# Minibinder design review: YghX

The target is YghX, from Gammaproteobacteria.

Target sequence: MPFYGRQAPTADVAKIEAPLLLHFAELDTRINEGWPAYEAALKANNKVYEAYIYPGVNHGFHNDSTPRYDKSAADLAWQRTLKWFDKYLS

Starting binder: SKYRYVALIILNKNGSIMFPFPAGKKGLSPEEKERLLKILAKIIELAFKYPDDPEVDEEIEELVKEANEILEEN

Here is the predicted structure of the unmutated complex.
């Protein structure tokens, strides 16, 4: 079984042995995928994790709603991923 | 802290993608690790740029397949 692929974030939290980094590419996915319950389980099991939400669409306008805004979120998520790997991979 | 893996989950409206990225494990050359990082960077870019596009989901699945092939070469 490959470790990569589509998995719901509701996987058995007690079985997670690795530091977990989550990126929600937009706000509705966090709410709709049951993140509050999943986060509570991570905390209850003393797991090492960080989660970031990227709003994707702002309800108040920024001056620019172009694809450049989406690229900024992607760049930030990538920077955070590299820092996470640097922290835990040596 | 001596973890064997770190885990990355990327979530958008098309679904979730989980990457257990190996730490310090033998069987992956520096070149293979760099290829994995490039694949991950592209997956993140696509998932954020097109969070609600099913055709992009197919491209992400091909990138996931490529990443799994590198991991299976161990």

All structures and binding effects here are computed, not measured, and may be mistaken.

## 1. L37Y

Bottom line on L37Y: predicted binding is essentially unaffected. In the binder's first helix, L37 rests against target W78 and F85. Tyrosine keeps both and reaches target L82, but binder M18 loses its backbone hydrogen bond to target G5. The ring seems to fit without net benefit, so leucine stays.

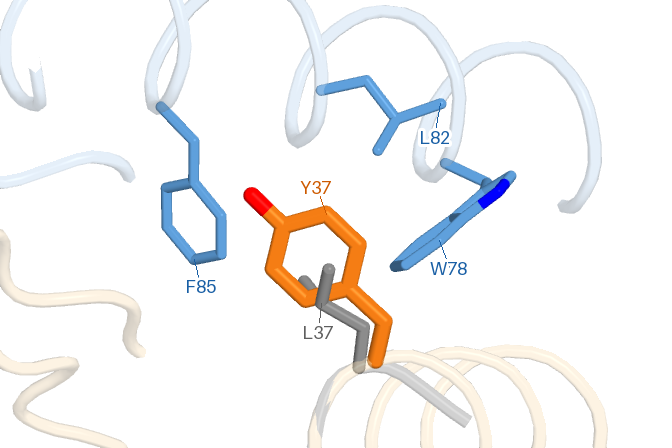
L37Y beside target W78, L82 and F85, with the old side chain gray, the new one orange and target residues blue. In every panel, a dashed line is a polar contact in that particular model; the text counts only contacts that most of the models share.

## 2. I10N and K13R

Together, I10N and K13R are predicted to loosen binding sharply, leaving no reliable pose. Binder I10, in the first strand, only grazes target H23, while K13 in the following loop lies against target E26. Asparagine may weaken the strand, or arginine may fit poorly; this variant cannot separate the two.

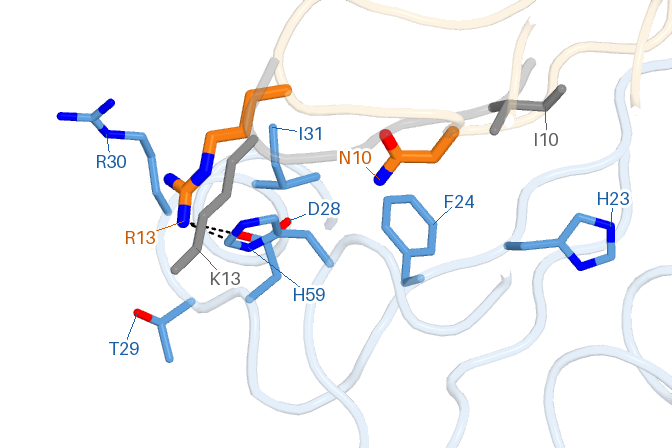
I10N and K13R near target H23, F24, T29 and I31.

## 3. F48S

If F48S is tested, it should come out far behind the best design so far. Binder F48, on the first helix, nestles among target H23, A25, Y54, A73, A74 and A77. With serine, no dependable pose emerges, probably because a small polar group leaves this largely hydrophobic pocket empty.

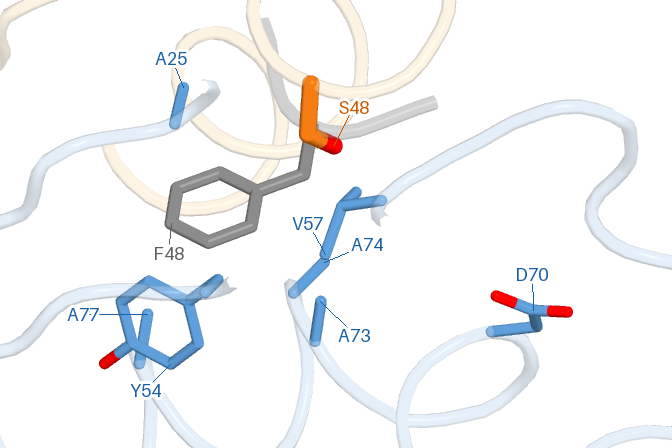
F48S with target A25, Y54, A73, A74 and A77.

## 4. I44Y and K49D

For the variant with I44Y and K49D, we'd expect much weaker binding. Binder I44 presses on target W78 from the first helix, whereas loop residue K49 has no consistent partner. The model cannot place the variant with confidence. Crowding by tyrosine is plausible, as is repulsion between aspartate and target D70, but neither is isolated.

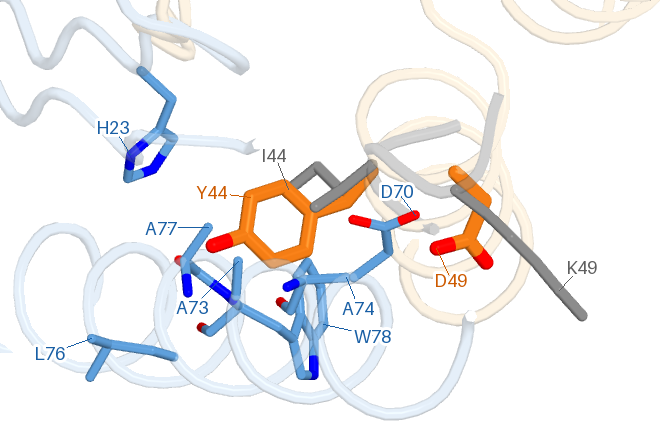
I44Y and K49D, laid onto the earlier design's pose, near target D70, A77 and W78.

## 5. V6E and L40F

Bottom line on V6E with L40F: far poorer predicted binding, and no trustworthy pose. Binder V6, in the first strand, sits among target P19, F85, Y88 and L89, and helical L40 meets target W78 and F85. Burying glutamate's charge there could be costly, though phenylalanine's bulk may also contribute.

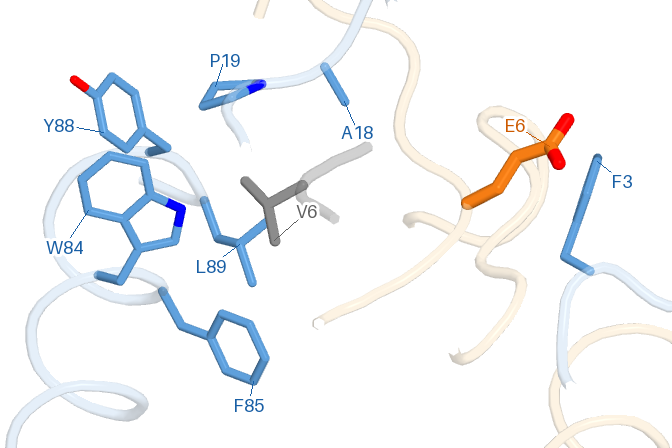
V6E, laid onto the earlier design's pose, among target P19, F85, Y88 and L89.

## 6. A7I

Engineered into the best design so far, A7I tightens predicted binding and is carried forward. Binder A7 contributes only backbone hydrogen bonds, to target P19 and L21. Isoleucine keeps these and adds side-chain packing against target A18 and L20. Its branched shape also favors strands, so it probably supports the pairing while covering more nonpolar surface.

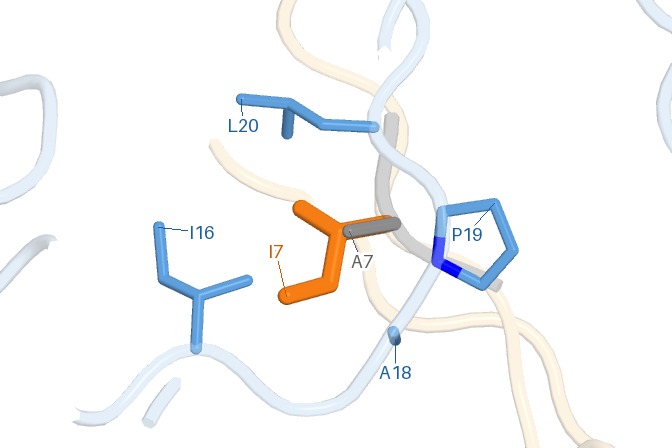
A7I next to target A18, P19 and L20.

## 7. A23L

If A23L is tested, it should fall behind the best design so far. Binder loop residue A23 just brushes target L89. Leucine engages both L89 and F85, while binder S1 shifts from target L89 to Y88. The added packing does not explain the setback, and alanine stays.

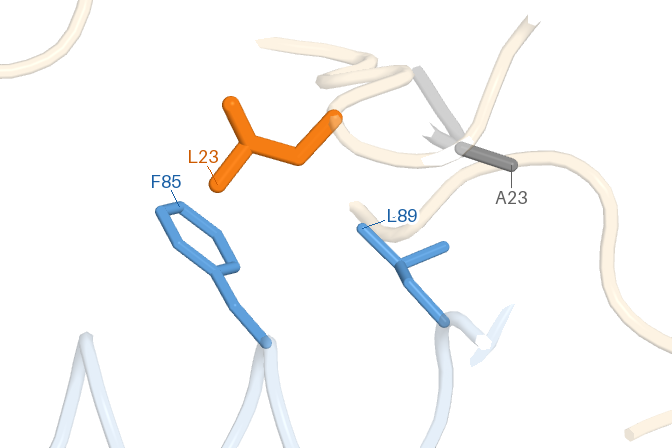
A23L with target F85 and L89.

## 8. L11V

For the L11V variant, we'd expect stronger binding, and it becomes the best design so far. Valine preserves the binder strand's backbone hydrogen bonds to target H23 and A25 and its packing against F24 and I31, giving up only L22. Since it touches less, the gain may reflect valine's greater preference for strands.

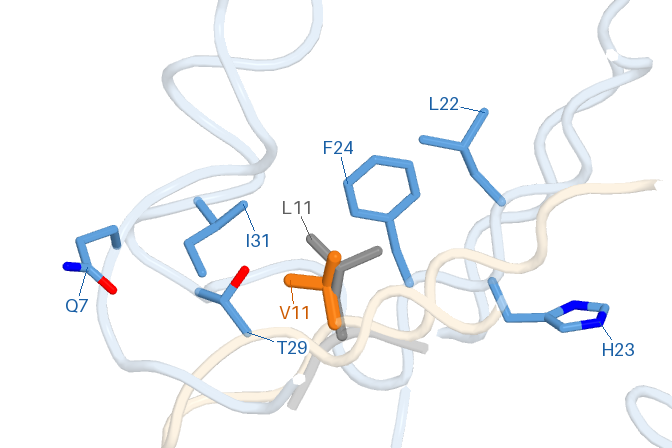
L11V beside target L22, H23, F24 and I31.

## 9. K13L

Bottom line on K13L: much poorer predicted binding, with no credible pose. Binder K13 at this stage lies against target T29 and forms a salt bridge with E26, which leucine cannot make. Charge may not be the whole explanation, since arginine, alongside I10N, also fares badly.

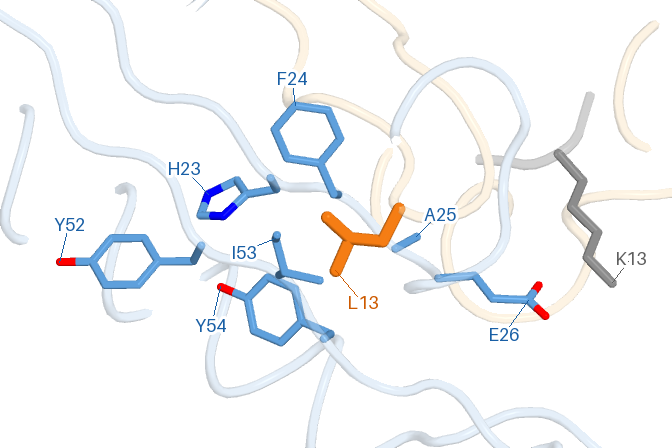
K13L, laid onto the earlier design's pose, near target F24, A25 and E26.

## 10. I17L and L37Y

Added to the best design so far, I17L and L37Y are predicted to loosen binding. In the binder's second strand, I17 contacts target Y4, whereas leucine merely skims G5. Binder Y37 again reaches target L82. Because L37Y was neutral earlier, suspicion falls on I17L, although it is not tested alone.

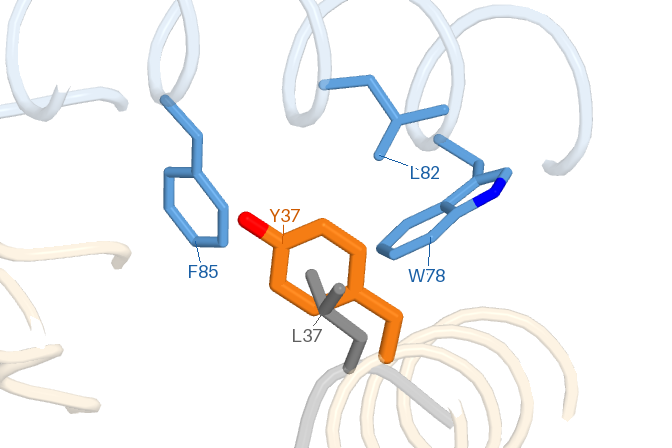
L37Y with target W78, L82 and F85.

## 11. K49A and D57E

If K49A and D57E are tested together, they should come out about level with the best design so far. Binder position 49 loses most of its contact with target Y69, which binder E45 picks up. In the second helix, D57E gives up a hydrogen bond to target Y4. Neither original contact appears essential, but the pair is not kept.

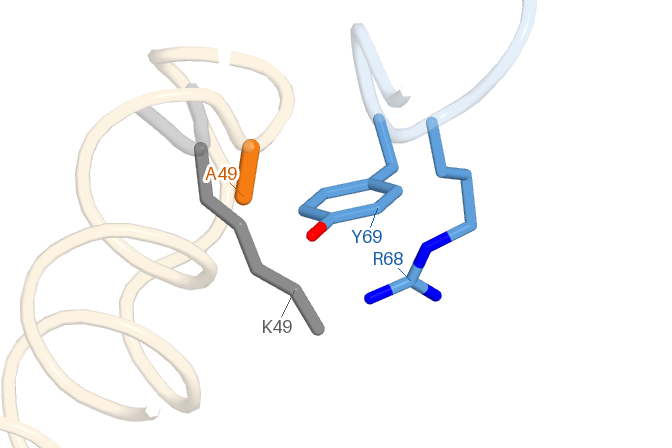
K49A near target R68 and Y69.

## 12. F48W

For the F48W variant, we'd expect far weaker binding. Tryptophan gains target H23 and V57 but loses Y69 and A73. The binder shifts, and its I9 and K13 leave target L20 and E26, respectively. Taken with F48S, this suggests a pocket sized for phenylalanine.

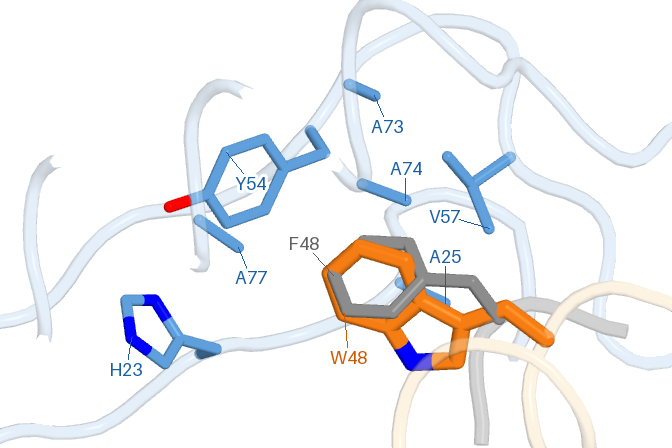
F48W among target H23, A25, Y54, V57, A74 and A77.

## 13. I60A and A67K

Bottom line on I60A with A67K: improved predicted binding, so both are carried forward. Both lie in the binder's second helix. Position 60 trades packing against target Y4 for a glancing touch on F3, and position 67 loses its faint contact with P2.

Elsewhere, binder I17 meets target F3, E45 meets target Y69, and F48 gains a backbone hydrogen bond to target D70, while S16 loses its bond to target Q7. The benefit may therefore be indirect, and neither substitution can be credited alone.

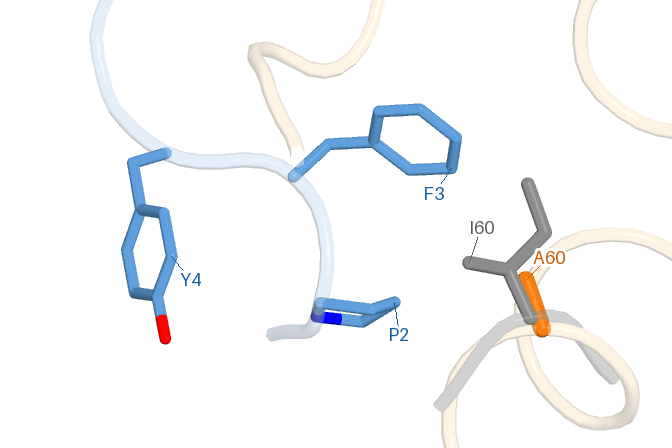
I60A beside target P2, F3 and Y4.

## 14. V6L

Engineered into the best design so far, V6L weakens predicted binding. Leucine retains valine's contacts with target P19, W84, F85 and L89 and adds Y88. However, binder Y5, A23 and L37 lose target A18, L89 and W78, respectively. The longer side chain may push the surrounding surfaces apart.

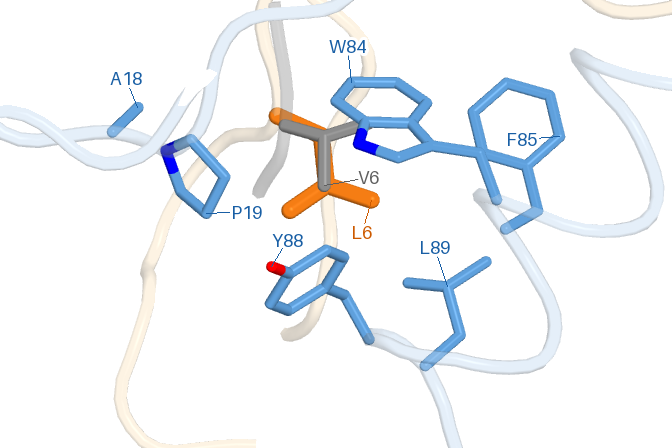
V6L among target P19, W84, F85, Y88 and L89.

## 15. K49R

If K49R is tested, it should roughly match the best design so far. Arginine lies against target Y69 just as lysine does. One long, positive side chain apparently serves as well as the other in this binder loop, and lysine stays.

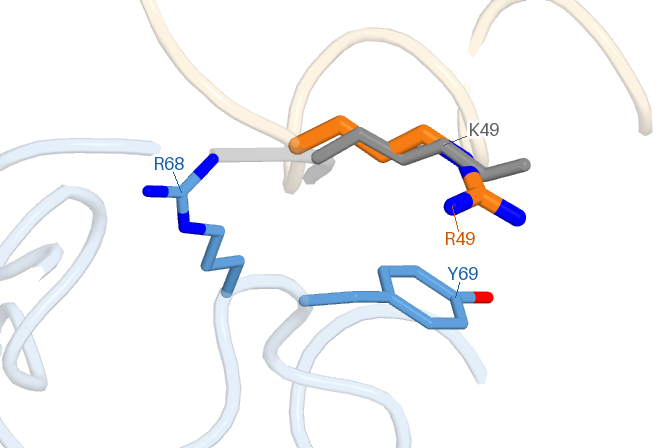
K49R near target R68 and Y69.

## 16. V6L and K49R

For the variant combining V6L and K49R, we'd expect much weaker binding. Binder L6 again reaches target Y88, and R49 keeps Y69, but binder Y5, L8 and I9 lose target A18, F85 and L20, respectively. The single substitutions point toward V6L, though they do not explain why the pair fares worse still.

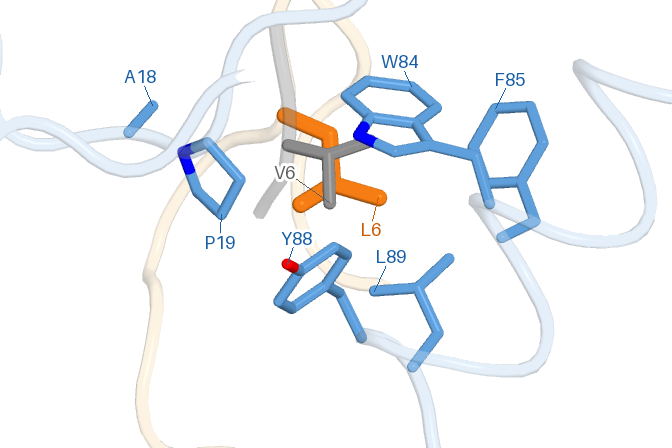
V6L with target P19, W84, F85, Y88 and L89.

## 17. V6L and I17L

Bottom line on V6L with I17L: far poorer predicted binding. Binder L6 adds target Y88 once more, while position 17 moves from target F3 to G5 and R6. The pose shifts, and binder Y5, L8 and A23 lose their respective contacts with target A18, F85 and L89. Replacing a strand-favoring side chain in both strands may compound the disturbance.

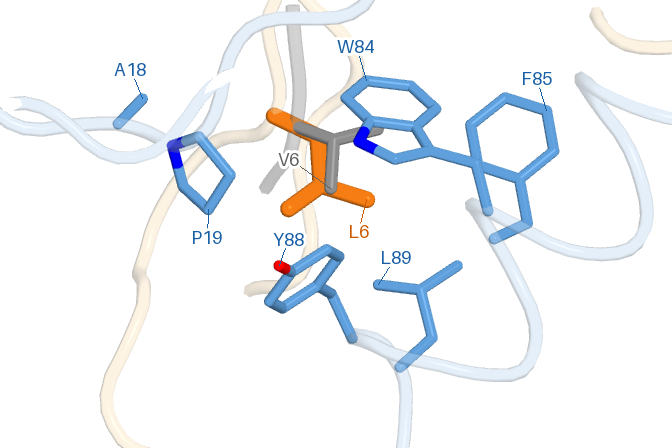
V6L surrounded by target A18, P19, W84, F85, Y88 and L89.

## The resulting design

The best design overall carries A7I, L11V, I60A and A67K. It is predicted to bind far better than the starting binder, and its interface is modelled with confidence.

Final binder: SKYRYVILIIVNKNGSIMFPFPAGKKGLSPEEKERLLKILAKIIELAFKYPDDPEVDEEAEELVKEKNEILEEN

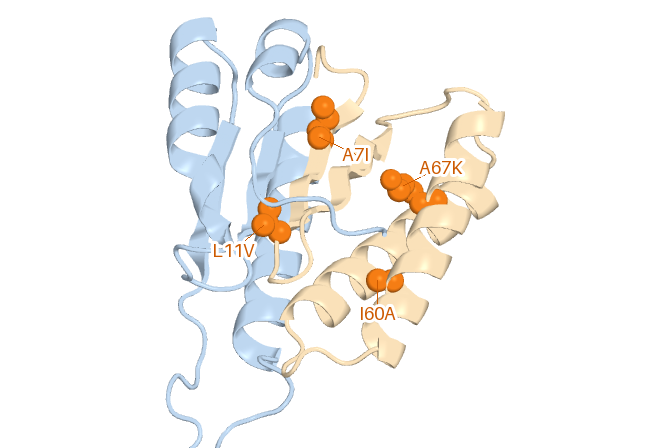
The final complex, with the target pale blue, the binder pale orange and side chains that differ from the start as orange spheres.

## What YghX wants from a binder

The predictions favor a binder strand that hydrogen-bonds along the target backbone from P19 to A25. Branched hydrophobic residues suit it: valine at 6, isoleucine at 7 and valine at 11, with L8 and I9 packing between them.

They also favor phenylalanine at binder position 48, in the pocket around target A25, Y54, A74 and A77. Binder L37, L40, A41 and I44 provide nonpolar cover for the target helix around W78 and F85. Lysine is the safest choice at 13, although its salt bridge is absent from the final model, and isoleucine is safest at 17. Alanine at 60 and lysine at 67 are supported only as a pair, while position 49 appears to tolerate arginine or alanine.

The predictions argue against serine or tryptophan at 48 and leucine at 6, 13 or 23. I10N with K13R, I44Y with K49D, and V6E with L40F are also best avoided. Extra contact alone is a poor guide here, so check whether a larger side chain costs packing elsewhere.